Biochemist: What is the target, and where does the binder sit?

Structural biologist: It is SixA, a phosphohistidine phosphatase from Flavobacteriales. Our nanobody is modelled against a largely helical surface and an adjoining loop. Every structure and binding effect we discuss is computed, not measured.

Biochemist: The target's sequence is: MKELILFRHGKSRWDEQVEDHHRSINDRGIERTTAVAQYLQIHQDLNDYTLYSSTAKRAKQTAEISASIWSKKEIIYDEKLYTFSTSELVKWIKTIPTQNKIILFGHNPCFTHFINTFTDDYLDNLWTSGVAIMQFEQVEWSKLRKGKLKHLVNPKEILI

The starting nanobody, numbered sequentially like the target, is: QVQLVESGGGLVQAGGSLRLSCAASGYTSGIALMGWFRQAPGKEREGVAAMLLRSGKPLYADSVKGRFTISRDKGKNTVYLQMDSLKPEDTATYYCAAFDTKLLGPGGLQWGQGTQVTVSS

Modelled complex:
Amino acid sequence: MKELILFRHGKSRWDEQVEDHHRSINDRGIERTTAVAQYLQIHQDLNDYTLYSSTAKRAKQTAEISASIWSKKEIIYDEKLYTFSTSELVKWIKTIPTQNKIILFGHNPCFTHFINTFTDDYLDNLWTSGVAIMQFEQVEWSKLRKGKLKHLVNPKEILI
Amino acid sequence: QVQLVESGGGLVQAGGSLRLSCAASGYTSGIALMGWFRQAPGKEREGVAAMLLRSGKPLYADSVKGRFTISRDKGKNTVYLQMDSLKPEDTATYYCAAFDTKLLGPGGLQWGQGTQVTVSS
């Protein structure tokens, strides 16, 4: 059983004069990411998950907040995860060799499109700081097929 | 660095109540979340309740929702856990934890030393 968690980066700032790769998350993004990460800490067993992140600053910040809350010691950064393309995301996922449980910090639209392609569910949009938890029956990531969307975490719904 | 000091643990009969306190001192301006974890002997530490300090919004584990209430003092860096309708399965060491957005890194939350809660039948 393979498990994949997609964690979209927190909401970006608009007041920086930087290239997209270097854009930071804003205060709302920090709050929503903190809330979602703590929600997962309470409601999901995260012990066996390996953390991967896009190298974009906003994804790094989202991953660091989350890893701090989850007491995870390692985040694996990969430039190839800085992608908006669903085909590039799928290609990357199929290269994962042995880990059964993966968390990816990354970007739309490829995260939303991946969910719609690889589950029987349909989303208009995976929110910033939003999370999708999916399970796949394939033994190897290289043989990825349709799986199940187990849980969808909307930051607005957990902020009362 | 932040220091966390818990108090209010003890022995109580099932159905009873306890109130835990956690006082934070030191550099507290970057704390975005304070909360409570618990660990029973032979079990992994689990999250119980947390408060997002900017919004004041609480999060609860399903096992304590409706029985436990997290709150804080305005103007103090102290959070409380009111524990009502206690059950023997709530017996654990309760740890206060804080997340500081200015101290990001692998390795986790800032932790208190813990306070024992024992619920007898």

What happens with glycine in place of its Ala50 and tyrosine in place of Gly105?

Structural biologist: Predicted affinity is about the same, so the starting design remains the current lead. In CDR3, Tyr105 keeps the backbone hydrogen bond to target Ser68, adds packing around the target loop and bonds to that loop's backbone at Lys73 and Ile75. Gly50 largely gives up alanine's contact with target Gln38. Gain and loss may cancel.

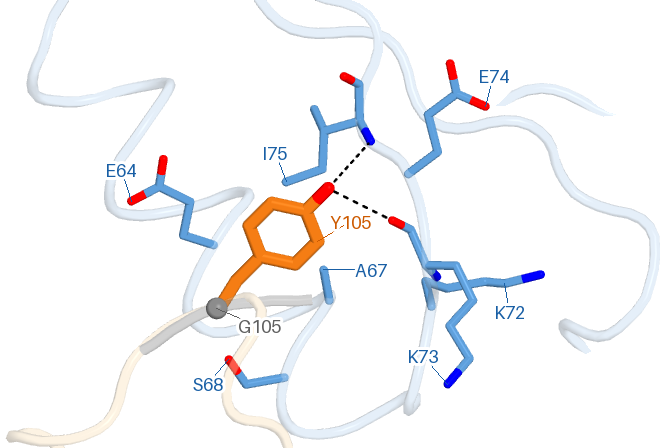
Tyrosine in place of Gly105 near target Ser68, Lys73 and Ile75, with the old residue gray, the new orange and the target blue. Dashes in these pictures mark polar contacts in a single prediction; the text goes by what most predictions agree on, which may be fewer bonds.

Biochemist: And glutamine in place of Leu109?

Structural biologist: That candidate underperforms badly in silico. Leu109 rests against target Ile69 and forms a backbone hydrogen bond with target Ser68. The variant cannot be placed reliably, so lost hydrophobic packing is only a possible cause.

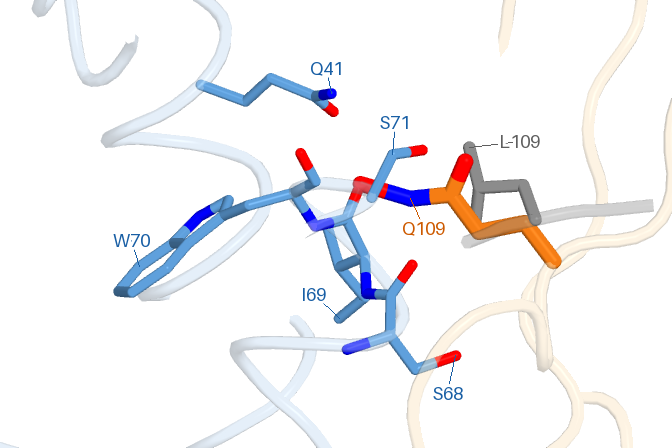
Glutamine in place of Leu109, near target Ser68 and Ile69.

Biochemist: What about phenylalanine in place of Leu33, in CDR1?

Structural biologist: Predicted affinity is far lower. Leucine fits against target Thr34 and Gln38, where a rigid ring may be too bulky, though the variant's position is uncertain.

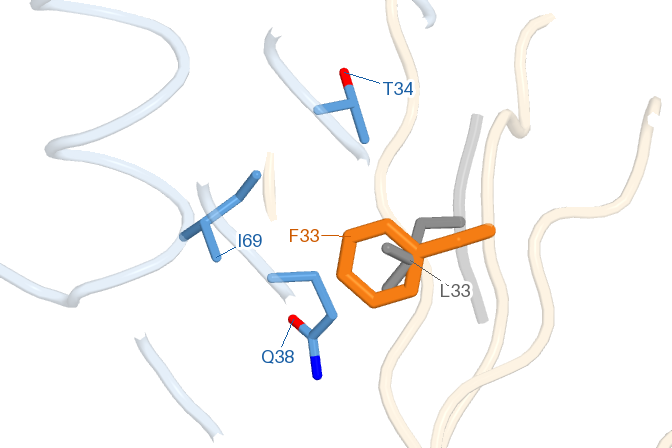
Phenylalanine in place of Leu33, near target Thr34, Gln38 and Ile69.

Biochemist: Lysine in place of Leu52, in CDR2?

Structural biologist: It underperforms by a wide margin in silico, with no dependable binding mode. Leu52 covers target Thr34 and Ala35, a patch offering no charge to balance lysine's.

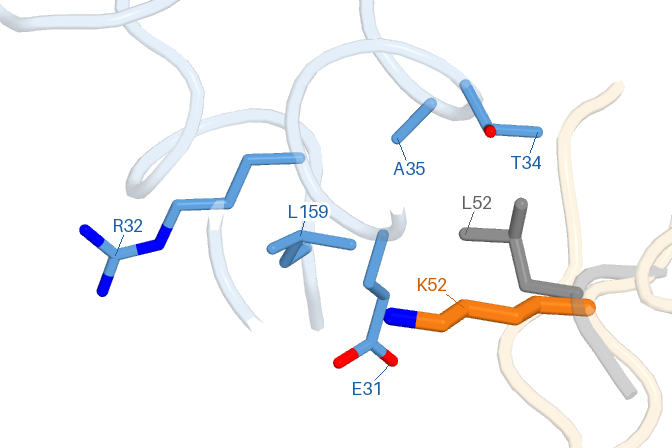
Lysine in place of Leu52, overlaid on the earlier pose near target Thr34 and Ala35.

Biochemist: How does tryptophan in place of Leu33 fare?

Structural biologist: Its predicted affinity is much lower. No trustworthy arrangement replaces leucine's packing against target Thr34 and Gln38. The two aromatic substitutions together suggest limited room here.

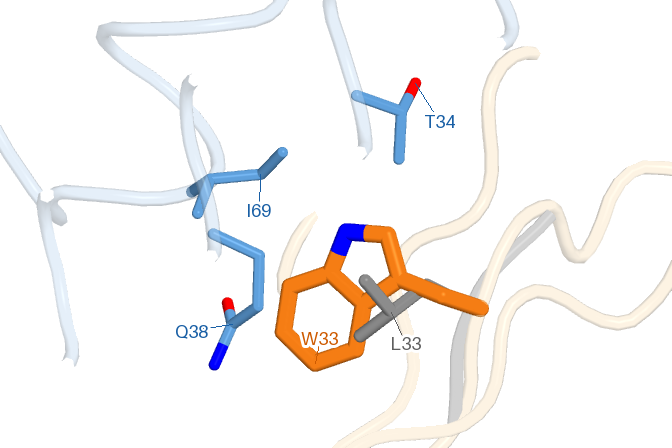
Tryptophan in place of Leu33, overlaid on the earlier pose near target Thr34 and Gln38.

Biochemist: Isoleucine in place of Phe99, with glutamate in place of Pro106?

Structural biologist: This candidate underperforms in silico, and it docks differently. Phe99 spans target Thr34, Ile65, Ser68 and Ile69, of which isoleucine keeps only Ile65. Pro106 leans on target Lys73, whereas glutamate just grazes target Glu64. Either CDR3 substitution could be responsible.

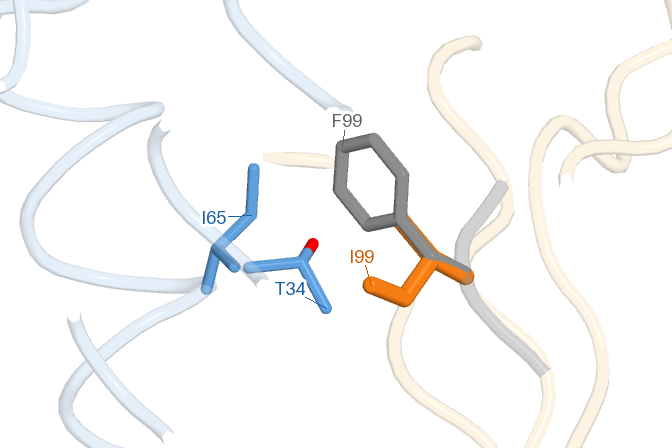
Isoleucine in place of Phe99 near target Thr34 and Ile65, with the old binder overlaid on the new pose.

Biochemist: Leucine in place of Lys57?

Structural biologist: Predicted affinity is lower. This CDR2 lysine lies against the target's terminal Ile160 and hydrogen-bonds to its backbone. Leucine contacts target Leu159 instead, and its side chain cannot donate that bond, which may explain the drop.

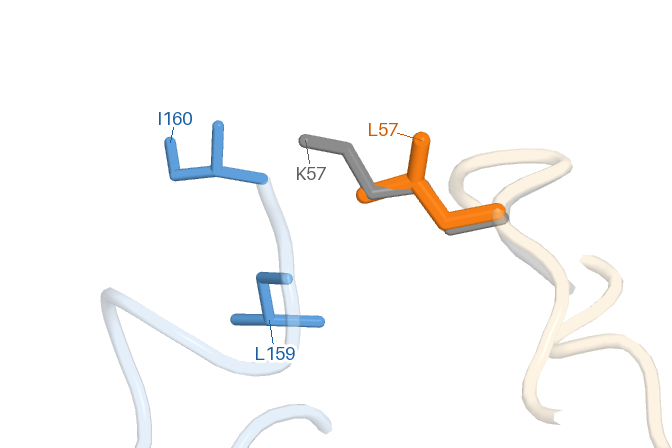
Leucine in place of Lys57, near target Leu159 and Ile160.

Biochemist: Tyrosine in place of Leu52, plus arginine in place of Lys57?

Structural biologist: The pair underperforms heavily in silico. With no convincing placement, I cannot tell whether the trouble lies at leucine's patch on target Thr34 and Ala35 or at lysine's bond to target Ile160.

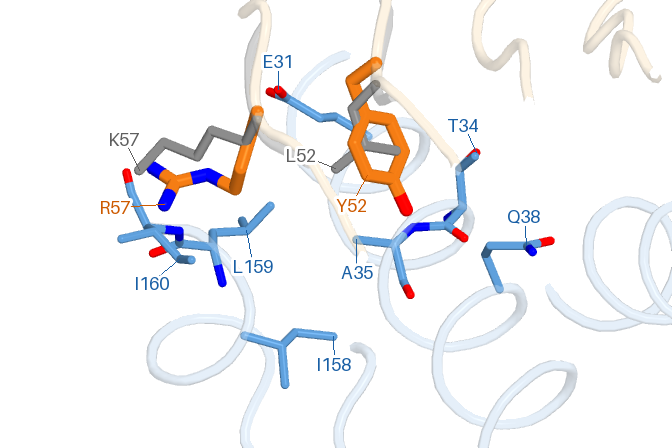
Tyrosine in place of Leu52 and arginine in place of Lys57, overlaid on the earlier pose near target Thr34, Ala35 and Ile160.

Biochemist: And arginine in place of Lys57 with isoleucine in place of Leu109?

Structural biologist: Predicted affinity is far lower, and the complex is poorly defined. The original residues contact target Ile160 and Ile69, respectively. Both substitutions preserve chemical character, so shape may matter, but neither is tested alone.

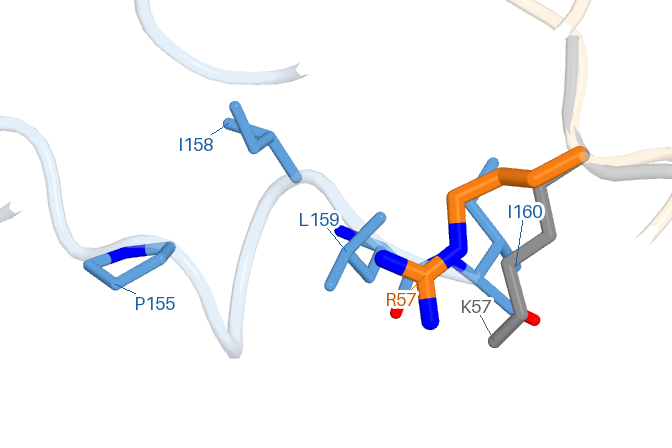
Arginine in place of Lys57, overlaid on the earlier pose near target Leu159 and Ile160.

Biochemist: What about isoleucine in place of Ala32?

Structural biologist: It greatly outperforms the starting design in silico and becomes the current lead. Alanine makes no lasting target contact, while isoleucine reaches from CDR1 to target Thr34. The larger hydrophobic side chain probably extends the patch formed by the nanobody's Leu33 and Leu52.

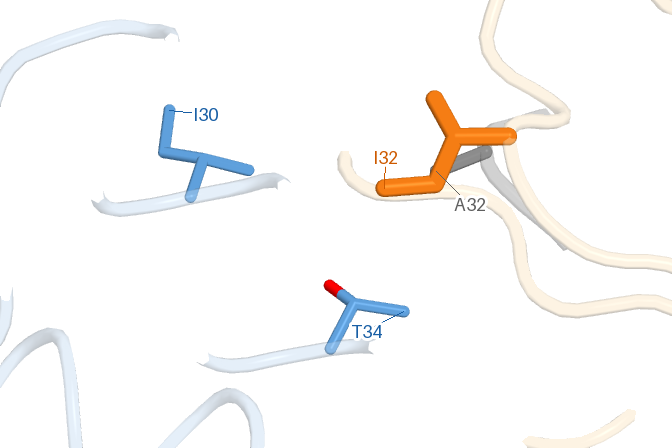
Isoleucine in place of Ala32, near target Ile30 and Thr34.

Biochemist: Threonine in place of Phe99, together with glutamine in place of Leu109?

Structural biologist: Predicted affinity is higher, so both join Ile32 in the current lead. Of phenylalanine's broad footprint, Thr99 retains only target Ile69, and position 109 shifts from target Ile69 to Ser68. Elsewhere, the nanobody's Leu33 gains packing on target Ile69, its Leu104 meets target Glu64, and its Ser55 hydrogen-bonds to target Glu31. Contacts with target Tyr39, His43 and Ile160 disappear.

Gln109 alone does badly in the starting design, so its effect seems to depend on its surroundings. Perhaps the smaller Thr99 lets the interface resettle, but neither substitution can take sole credit.

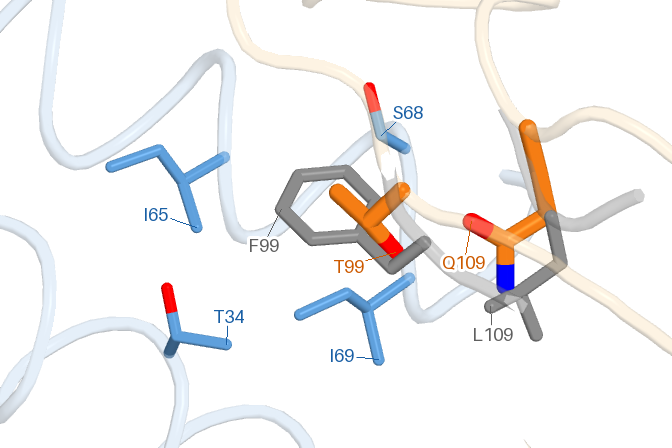
Threonine in place of Phe99 and glutamine in place of Leu109, near target Ser68 and Ile69.

Biochemist: How does tyrosine in place of Gly105 do in this background?

Structural biologist: It underperforms the current lead severely in silico. The backbone bond to target Ser68 survives, but glycine's bond to the backbone of target Glu64 goes, and the nanobody's Leu104 and Pro106 lose some packing. Given the earlier neutral result alongside Gly50, room for tyrosine probably depends on how the loop sits.

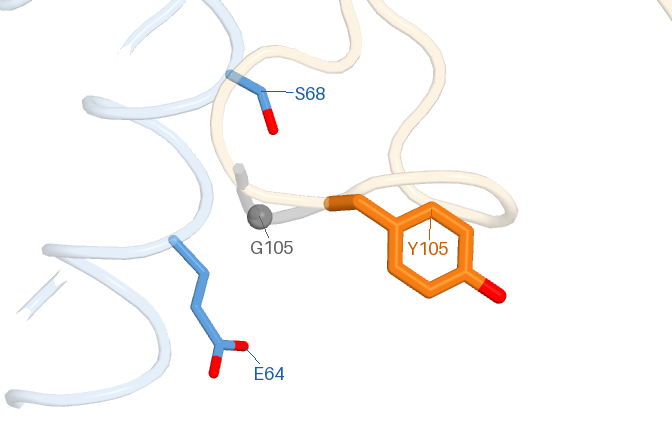
Tyrosine in place of Gly105, near target Glu64 and Ser68.

Biochemist: Threonine in place of Ser55?

Structural biologist: Predicted affinity is much lower. Serine's hydrogen bond to target Glu31 vanishes with no steady replacement, and the nanobody's Leu33 and Pro106 lose contacts too. Threonine also has a hydroxyl, but its extra methyl may prevent the same geometry.

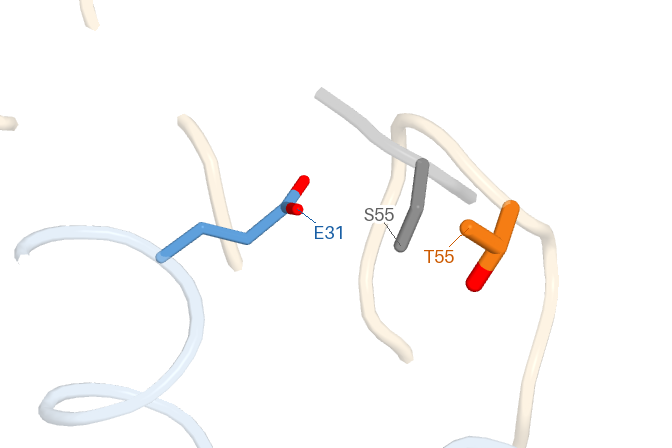
Threonine in place of Ser55, near target Glu31.

Biochemist: Methionine in place of Leu103, with glutamate in place of Gly107?

Structural biologist: In silico, this candidate underperforms sharply. Before and after, these positions only brush target Ser68 and Lys72, so their own contacts do not explain it. The nanobody's Pro106 loses target Ala67 and Ile75, hinting at an altered loop shape.

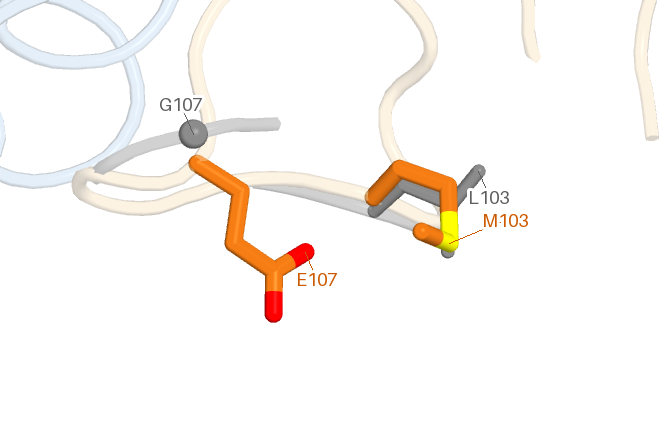
Methionine in place of Leu103 and glutamate in place of Gly107.

Biochemist: And glutamine in place of Thr99?

Structural biologist: Predicted affinity is far lower. Glutamine keeps the contact with target Ile69 and adds a hydrogen bond to target Ser68, while contacts with target His43 and Ile160 return elsewhere. However, the nanobody's Leu52, Ser55 and Leu104 lose target Thr34, Glu31 and Glu64, respectively. The longer side chain may shift the interface, costing more than the new bonds repay.

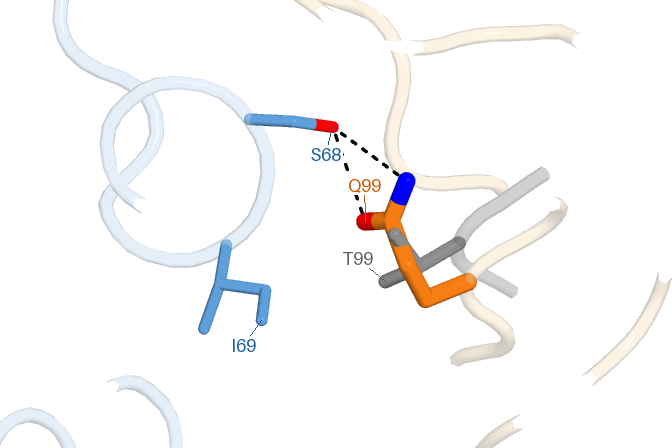
Glutamine in place of Thr99, near target Ser68 and Ile69.

Biochemist: Which design is best overall?

Structural biologist: The one carrying Ile32, Thr99 and Gln109. It far outperforms the starting design in silico, and its interface is modelled with confidence.

Its sequence is: QVQLVESGGGLVQAGGSLRLSCAASGYTSGIILMGWFRQAPGKEREGVAAMLLRSGKPLYADSVKGRFTISRDKGKNTVYLQMDSLKPEDTATYYCAATDTKLLGPGGQQWGQGTQVTVSS

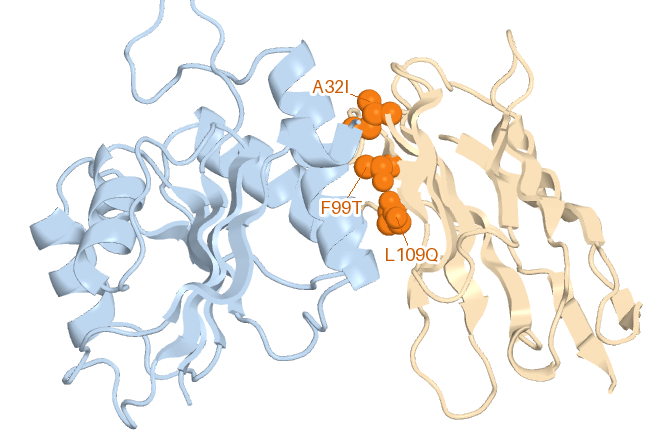
The whole final complex, with the target pale blue, the nanobody pale orange and side chains that differ from the start as orange spheres.

Biochemist: So what does this target want from a binder?

Structural biologist: The predictions favor aliphatic side chains around target Thr34, supplied by the nanobody's Ile32, Leu33 and Leu52, and a small hydrogen-bond donor, Ser55, facing target Glu31. In CDR3, they favor Thr99 and Gln109 together against target Ile69 and Ser68. Leu104, Gly105 and Pro106 complete the fit with hydrophobic packing and backbone hydrogen bonds, stretching from target Glu64 to Ile75.

They disfavor aromatics at nanobody position 33, lysine at 52, threonine at 55, leucine at 57, glutamine at 99 and, in the final background, tyrosine at 105. An added contact or a conservative substitution is best judged by what happens to the whole modelled interface.